Researcher: How can a small helical binder bury the exposed aromatic rings of a mixed surface while satisfying the charges and backbone groups around them? The target is a glutaredoxin domain-containing protein from the Bacillus cereus group.

Target: MKEIILYGHDRCPYCVNAKDWLGKNSIPFMMKDTTIKENYDEYVEYKEQGVPLLIVKDLENNTEAKILGFSPDAYAKKLGK

Starting binder: SKKEELAAVKAEADRMEKAAQELYERIKAAGEGMEGEDPKKLMRMSKKLGELLYRVRQLEKELAD

Modelled complex:
């Protein structure tokens, strides 16, 4: 069981590409718009210097991975596509 | 005034978005990978744009009150 979160916003070119890739690959994910206070507050705690930020939580193993930016190869490798 | 500040922040967000789109097009034309300096700059610009849009939301809420 994986929980997938994408932090970013709709005026971010790489964020749009990431959303499109996830949708085309039928990957359910939660979009967290960083222009909204609650989402921004979560996002800043990761201390990353850009968007998009993909968080993949493995709920069975209590682990998480983060991928800064959008790379189809990196996304595919992490998400088994 | 808050109305003038809102207009100024919106204008800055629009300029940042345009600059980010232009950088994105240059990256595509150049064929740079995700590890180059220009892609990193674009990610930072997009983060900053999000912060400006967050400020816009705050100001709009304050003016609606």
């Amino acid at each position: 069981m994986k929980e997938i979160i994408l932090y970013g916003h709709d005026r971010c070119p790489y964020c749009v590409n990431a959303k499109d890739w996830l949708g085309k690959n039928s990957i359910p994910f939660m979009m967290k718009d960083t222009t909204i206070k609650e989402n921004y507050d979560e996002y800043v705690e990761y201390k990353e210097q850009g968007v998009p930020l993909l968080i993949v939580k493995d709920l069975e193993n209590n682990t998480e991975a983060k991928i800064l930016g959008f790379s189809p190869d990196a996304y595919a490798k992490k998400l088994g596509k | 005034s808050k109305k003038e500040e809102l207009a100024a922040v919106k204008a800055e967000a629009d300029r940042m978005e345009k600059a980010a789109q232009e950088l994105y097009e240059r990256i595509k034309a150049a064929g740079e990978g995700m590890e180059g300096e220009d892609p990193k700059k674009l990610m930072r610009m997009s983060k900053k744009l999000g912060e400006l849009l967050y400020r816009v939301r705050q100001l709009e809420k304050e003016l609606a009150d």

Modeller: Every structure and binding outcome here is a computer prediction, not a measurement. The binder's second helix makes most of the contacts, running from target Tyr14 past His9 to Thr35 and Tyr40. Substitutions are always in the binder, and each mutant is built on and compared with the reference, the best design so far.

Researcher: What happens with tyrosine 24 to serine, leucine 42 to aspartate and arginine 57 to proline?

Modeller: They are predicted to weaken binding greatly, leaving no reliable complex. The original Tyr24 and Leu42 cover target Tyr14, and Arg57 hydrogen-bonds to target Thr35. Lost packing or a proline-distorted helix could be responsible.

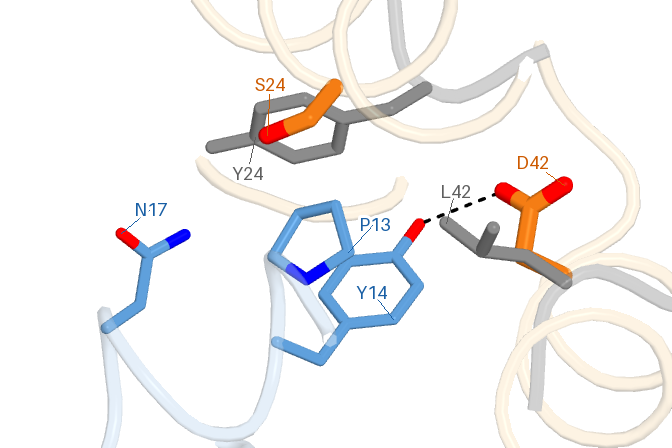
Tyrosine 24 to serine and leucine 42 to aspartate near target Pro13, Tyr14 and Asn17, with old side chains gray, new ones orange and target residues blue. Only one of the repeated predictions is pictured each time, with dashes for its possible hydrogen bonds; the text follows the consensus of the predictions, so the two can differ.

Researcher: Glutamate 17 to aspartate, with proline 39 to alanine?

Modeller: This mutant outperforms the start in silico and becomes the reference. Asp17, in the first helix, keeps the salt bridge to target Arg11, and Ala39 still touches target Tyr14. Binder Met43 loses target Leu68, so the contacts don't explain the gain.

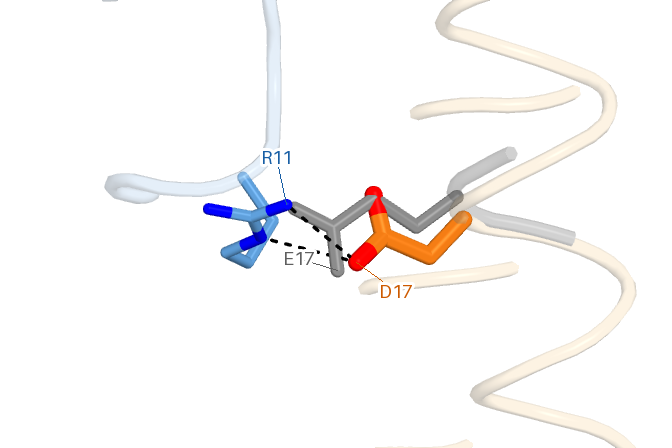
Glutamate 17 to aspartate beside target Arg11.

Researcher: Leucine 42 to phenylalanine, glutamate 51 to isoleucine and arginine 57 to lysine?

Modeller: These are expected to hurt badly, and the binder's placement becomes uncertain. Isoleucine cannot reproduce Glu51's hydrogen bond to target Tyr40, and phenylalanine may crowd target Tyr14.

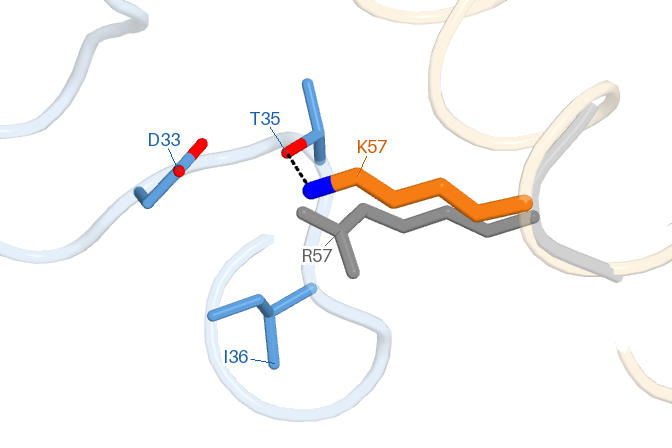
Arginine 57 to lysine near target Asp33, Thr35 and Ile36.

Researcher: Methionine 34 to aspartate, methionine 43 to tyrosine and leucine 49 to glutamate?

Modeller: They are predicted to be tolerated, without displacing the reference. The new binder Tyr43 preserves the backbone hydrogen bond to target Val51 and touches Tyr14 and Gly69. Asp34, in the loop, trades target Phe70 and Pro72 for Ser71, while Glu49 keeps target His9 but loses Arg11.

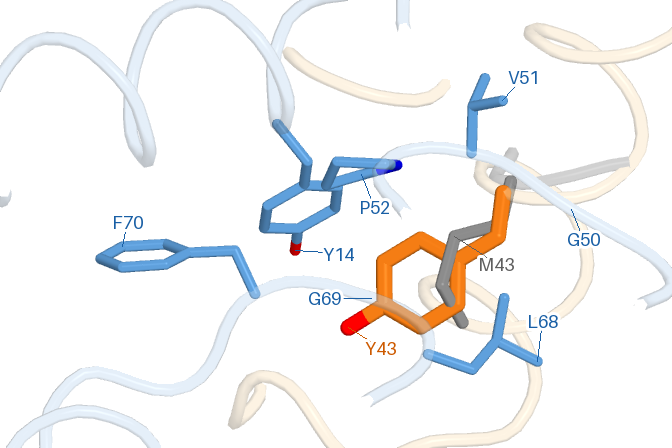
Methionine 43 to tyrosine near target Tyr14, Val51 and Gly69.

Researcher: Leucine 42 to valine, glutamate 51 to aspartate and tyrosine 54 to leucine?

Modeller: The combination is predicted to strengthen binding and becomes the reference. Leu54 adds target Ile36 and Tyr40 to tyrosine's contacts with Thr35 and Lys37, suggesting a better nonpolar fit. Val42 still meets target Tyr14, and Asp51 touches target Tyr40 without the hydrogen bond. No single substitution can take the credit.

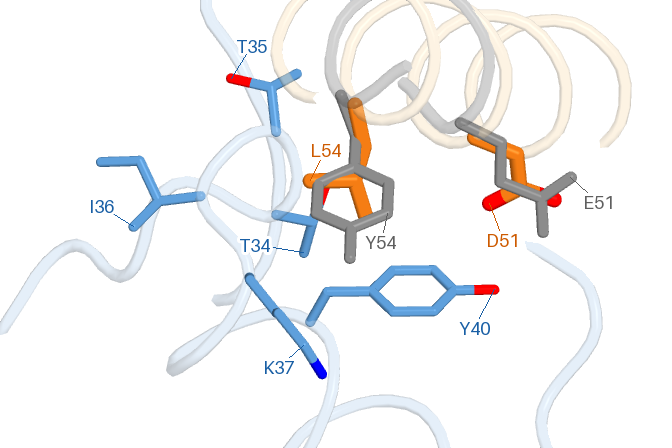
Tyrosine 54 to leucine and glutamate 51 to aspartate near target Thr35, Ile36, Lys37 and Tyr40.

Researcher: Methionine 34 to tryptophan and arginine 57 to glutamine?

Modeller: Predicted binding hardly changes, so the reference stays. Trp34 reaches target Asn17 and Ser71 beyond methionine's contacts, and Gln57 replaces packing against target Thr35 with a hydrogen bond to its backbone. Extra contact here brings no evident benefit.

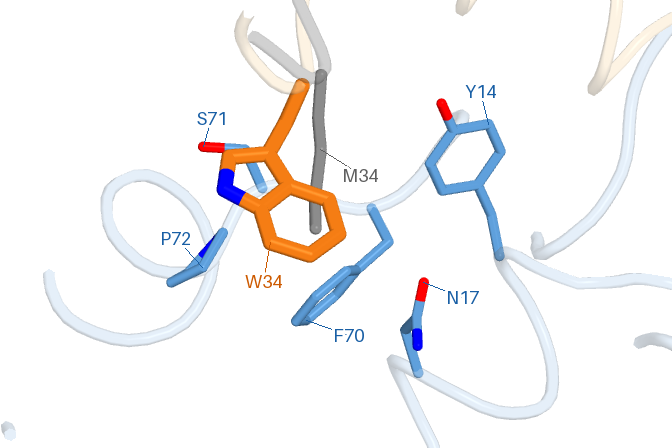
Methionine 34 to tryptophan near target Tyr14, Asn17, Phe70, Ser71 and Pro72.

Researcher: Glycine 36 to serine and methionine 43 to leucine?

Modeller: This pair is predicted to be advantageous and is carried forward as the reference. Leu43 keeps the backbone bond to target Val51 and trades packing against that residue for Leu68, still touching Tyr14 and Gly69. Leucine may suit this nonpolar patch, though Ser36, which like glycine makes no lasting target contact, could contribute through the loop's shape.

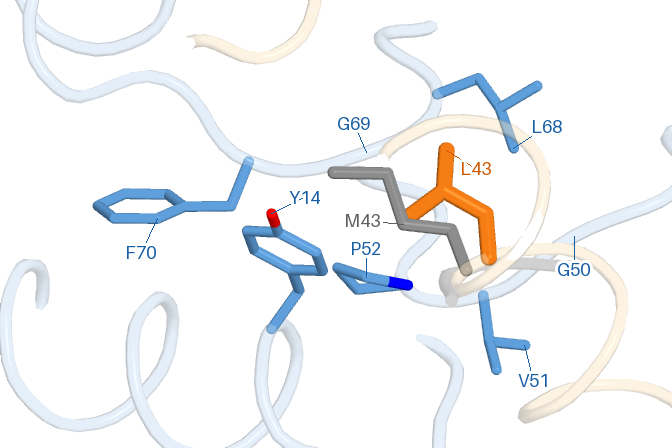
Methionine 43 to leucine near target Tyr14, Val51, Leu68 and Gly69.

Researcher: Tyrosine 24 to phenylalanine, alanine 39 to proline and leucine 43 to glutamate?

Modeller: The mutant underperforms in silico. Phe24 lacks the hydroxyl that bonds to target Asn17, and Glu43 loses target Tyr14 and Leu68, apparently outweighing Pro39's firmer contact with target Tyr14.

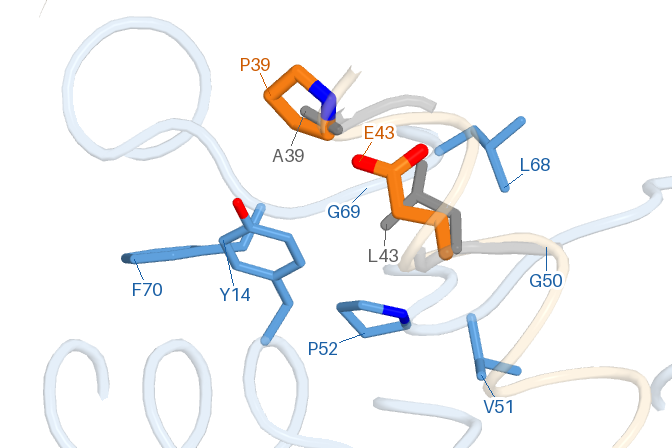
Leucine 43 to glutamate and alanine 39 to proline near target Tyr14, Val51 and Leu68.

Researcher: Leucine 49 to methionine and glycine 50 to tyrosine?

Modeller: These are predicted to be severely damaging, with no dependable binding arrangement. In the reference, Leu49 rests against target His9 and Arg11, and Gly50's backbone hydrogen-bonds to that histidine. Such a close approach probably leaves no room for a ring.

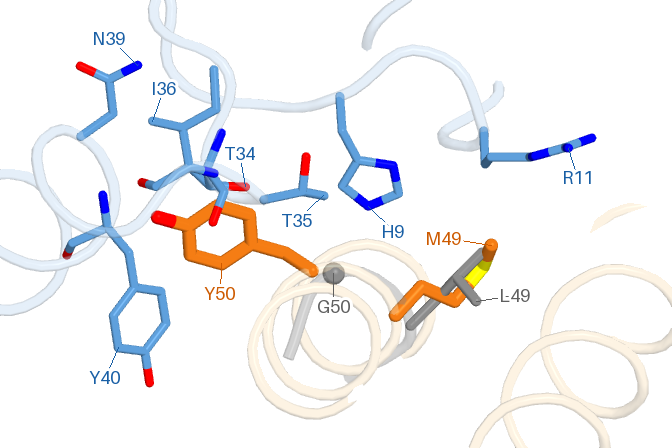
Glycine 50 to tyrosine and leucine 49 to methionine, overlaid on the reference pose, near target His9, Arg11 and Thr35.

Researcher: Isoleucine 27 to lysine, valine 42 to alanine and leucine 43 to glutamate?

Modeller: Binding is predicted to weaken sharply. Glu43 loses target Leu68, though it gains Pro52 and a bond to the Phe70 backbone. Burying its charge may cost more than those contacts repay. Ala42 offers target Tyr14 less surface, and Lys27, like isoleucine, only grazes that ring.

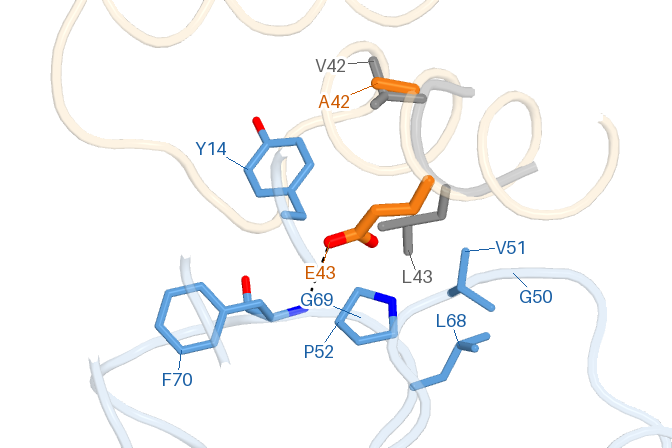
Leucine 43 to glutamate and valine 42 to alanine near target Tyr14, Pro52, Leu68 and Phe70.

Researcher: Tyrosine 24 to valine, alanine 39 to isoleucine and serine 46 to tryptophan?

Modeller: They are expected to hurt. Val24 loses tyrosine's hold on target Pro13, Tyr14 and Asn17. Ile39 meets target Tyr14 and Trp46 extends from target Cys12 to Pro13 and Tyr14, but binder Val42 loses that ring, perhaps crowded out.

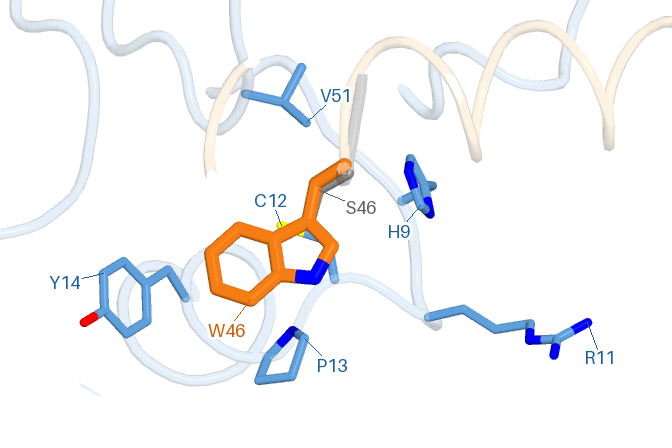
Serine 46 to tryptophan near target His9, Cys12, Pro13 and Tyr14.

Researcher: Arginine 44 to tyrosine, leucine 54 to isoleucine and arginine 57 to isoleucine?

Modeller: This mutant underperforms the reference in silico. Tyr44 and Ile57 firm up marginal contacts with target Gln49 and Thr35, respectively, but Ile54 loses target Lys37. Binder Gly50's bond to target His9 also disappears, suggesting a shifted helix.

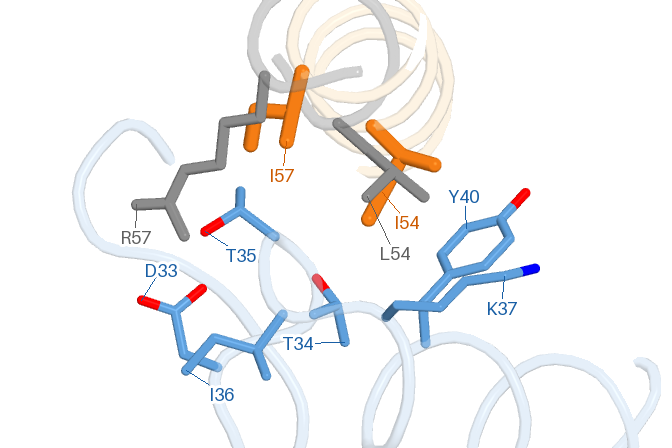
Leucine 54 and arginine 57 to isoleucine near target Thr35, Lys37 and Tyr40.

Researcher: Alanine 39 to leucine and leucine 43 to lysine?

Modeller: The pair is predicted to be very damaging. Leu39 gains contact with target Tyr14, but Lys43 loses both Tyr14 and Leu68 while retaining its backbone bond. With the glutamate mutants, this suggests that the patch disfavors either charge.

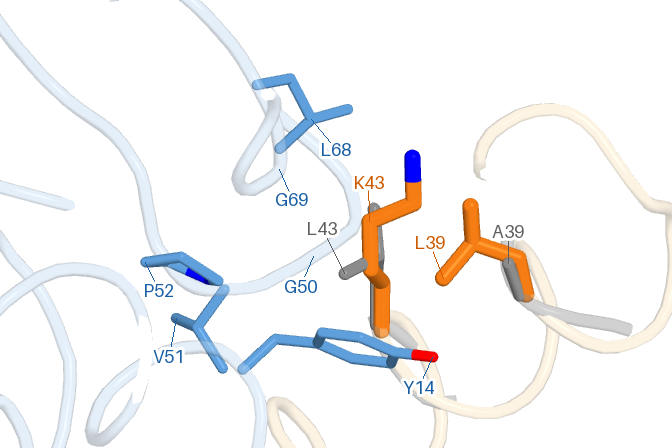
Leucine 43 to lysine and alanine 39 to leucine near target Tyr14, Val51 and Leu68.

Researcher: Aspartate 51 to glutamate and arginine 57 to tyrosine?

Modeller: They perform about level with the reference in silico and are not kept. The longer Glu51 restores the hydrogen bond to target Tyr40, while Tyr57 gives up arginine's faint contacts around target Thr35. Neither interaction appears decisive.

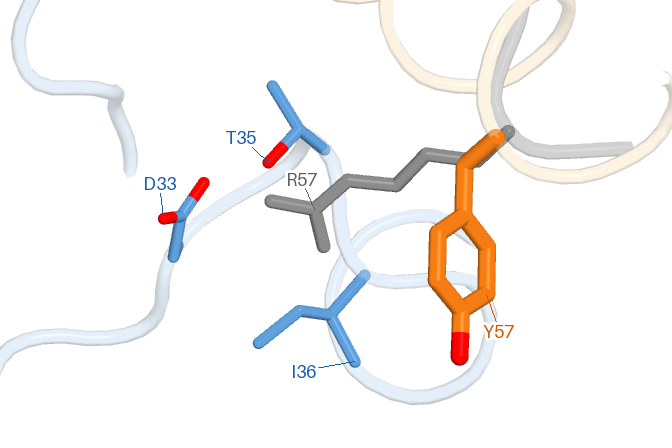
Arginine 57 to tyrosine near target Asp33, Thr35 and Ile36.

Researcher: Tyrosine 24 to lysine and leucine 49 to tryptophan?

Modeller: Together they are expected to hurt considerably. Lys24 still lies against target Pro13 and Tyr14 but loses the Asn17 bond. Trp49 additionally reaches target Thr35, and its bulk may explain why neighboring Gly50 loses its bond to target His9.

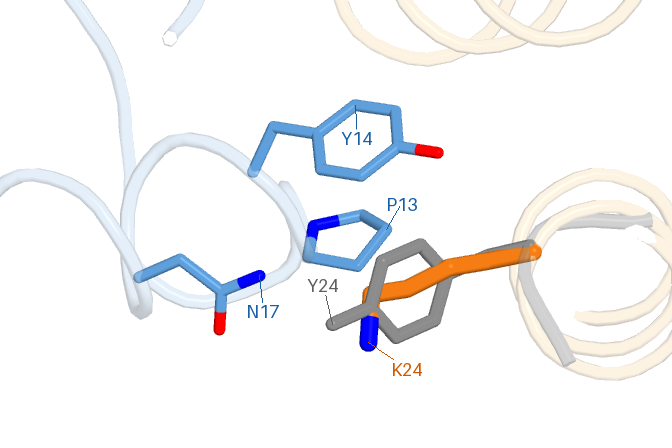
Tyrosine 24 to lysine near target Pro13, Tyr14 and Asn17.

Researcher: Valine 42 to isoleucine, leucine 49 to isoleucine and leucine 54 to tyrosine?

Modeller: The mutant underperforms by a wide margin in silico. Ile42 adds target Pro13, Ile49 loses target Arg11, and Tyr54 touches the same residues as leucine. Binder Leu43 loses target Leu68. These modest changes don't readily explain so large a drop.

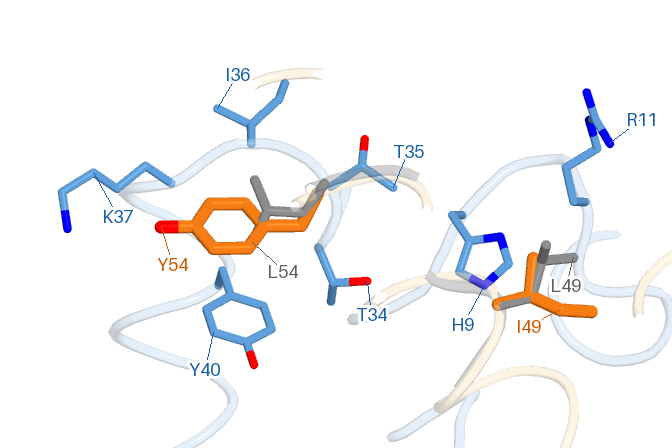
Leucine 54 to tyrosine and leucine 49 to isoleucine near target His9, Arg11, Thr35 and Tyr40.

Researcher: Leucine 43 to phenylalanine and arginine 57 to proline?

Modeller: They are predicted to weaken binding. Phe43 keeps target Tyr14 and Gly69 but misses Leu68, and Pro57 makes no persistent contact. Since tyrosine was tolerated at 43 in an earlier mutant, proline's disruption of the helix may matter as much as the ring.

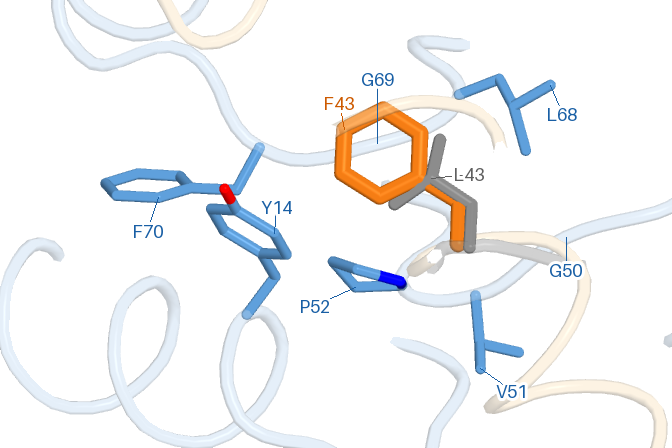
Leucine 43 to phenylalanine near target Tyr14, Leu68 and Gly69.

Researcher: Aspartate 17 to tryptophan and lysine 47 to methionine?

Modeller: Both together are predicted to be tolerated, and the reference stands. Trp17 replaces the salt bridge with packing against target Arg11. Met47 keeps target Tyr43 and Gly50 and adds Gln49, suggesting that lysine's hydrocarbon stem matters more than its charge.

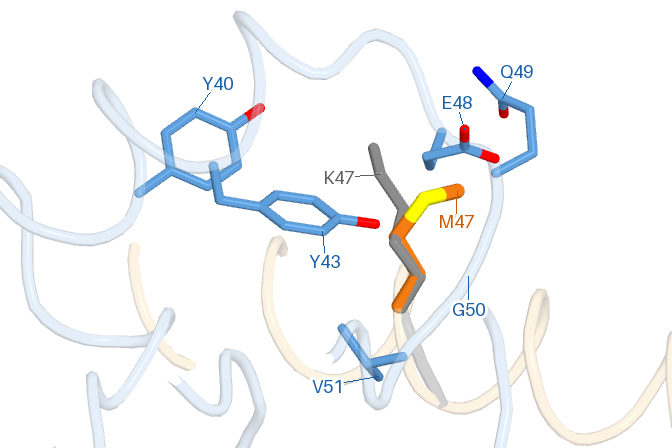
Lysine 47 to methionine near target Tyr43, Gln49 and Gly50.

Researcher: Methionine 34 to isoleucine, valine 42 to methionine and leucine 54 to valine?

Modeller: These are expected to hurt. Ile34 leaves target Tyr14 for Ser71, Met42 adds target Pro13, and binder Leu43 loses target Leu68. Val54 keeps leucine's partners but may fill the space less well.

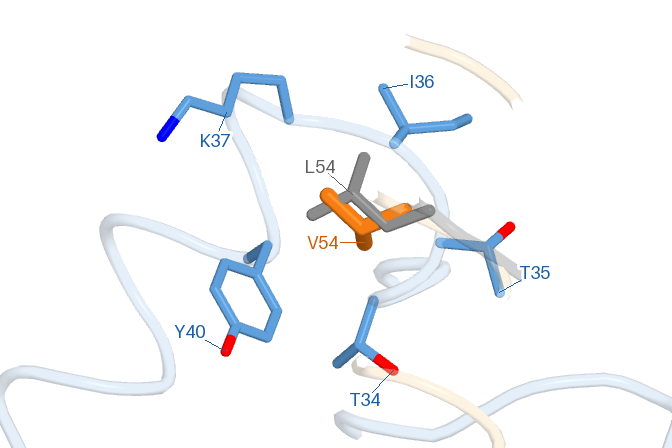
Leucine 54 to valine near target Thr35, Lys37 and Tyr40.

Researcher: Which design is best overall, and what does this target want?

Modeller: The best carries Asp17, Ser36, Ala39, Val42, Leu43, Asp51 and Leu54. It far outperforms the start in silico, with a confidently predicted interface.

Final binder: SKKEELAAVKAEADRMDKAAQELYERIKAAGEGMESEDAKKVLRMSKKLGDLLLRVRQLEKELAD

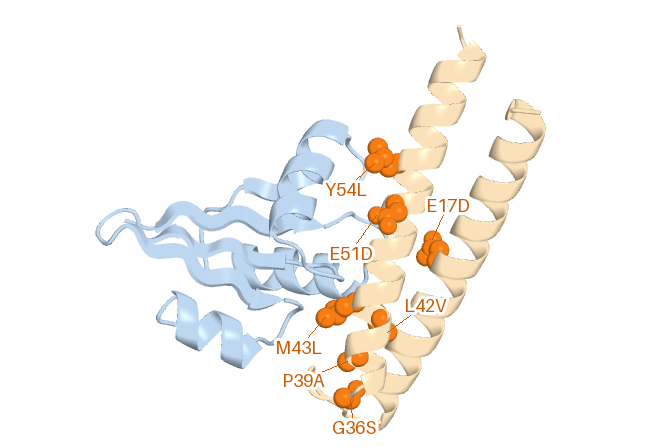
The final complex, with the target pale blue, the binder pale orange and side chains that differ from the start as orange spheres.

Modeller: Every mutant combines substitutions, so individual preferences are inferences. The predictions favor nonpolar cover for target Tyr14 from binder Val42, Leu43 and Tyr24, whose hydroxyl also reaches target Asn17. They favor small residues at binder 46 and 50, where the backbone bonds to target His9, with Leu49 alongside. Leucine at binder 54 appears to suit target Thr35, Lys37 and Tyr40, and a long side chain at binder 47 suits target Tyr43.

Binder positions 17, 34 and 51 appear more forgiving. The predictions argue against charge at 43, large rings at 46, 49 or 50, proline at 57 and replacing Tyr24. Across these mutants, fit seems to matter more than added contacts.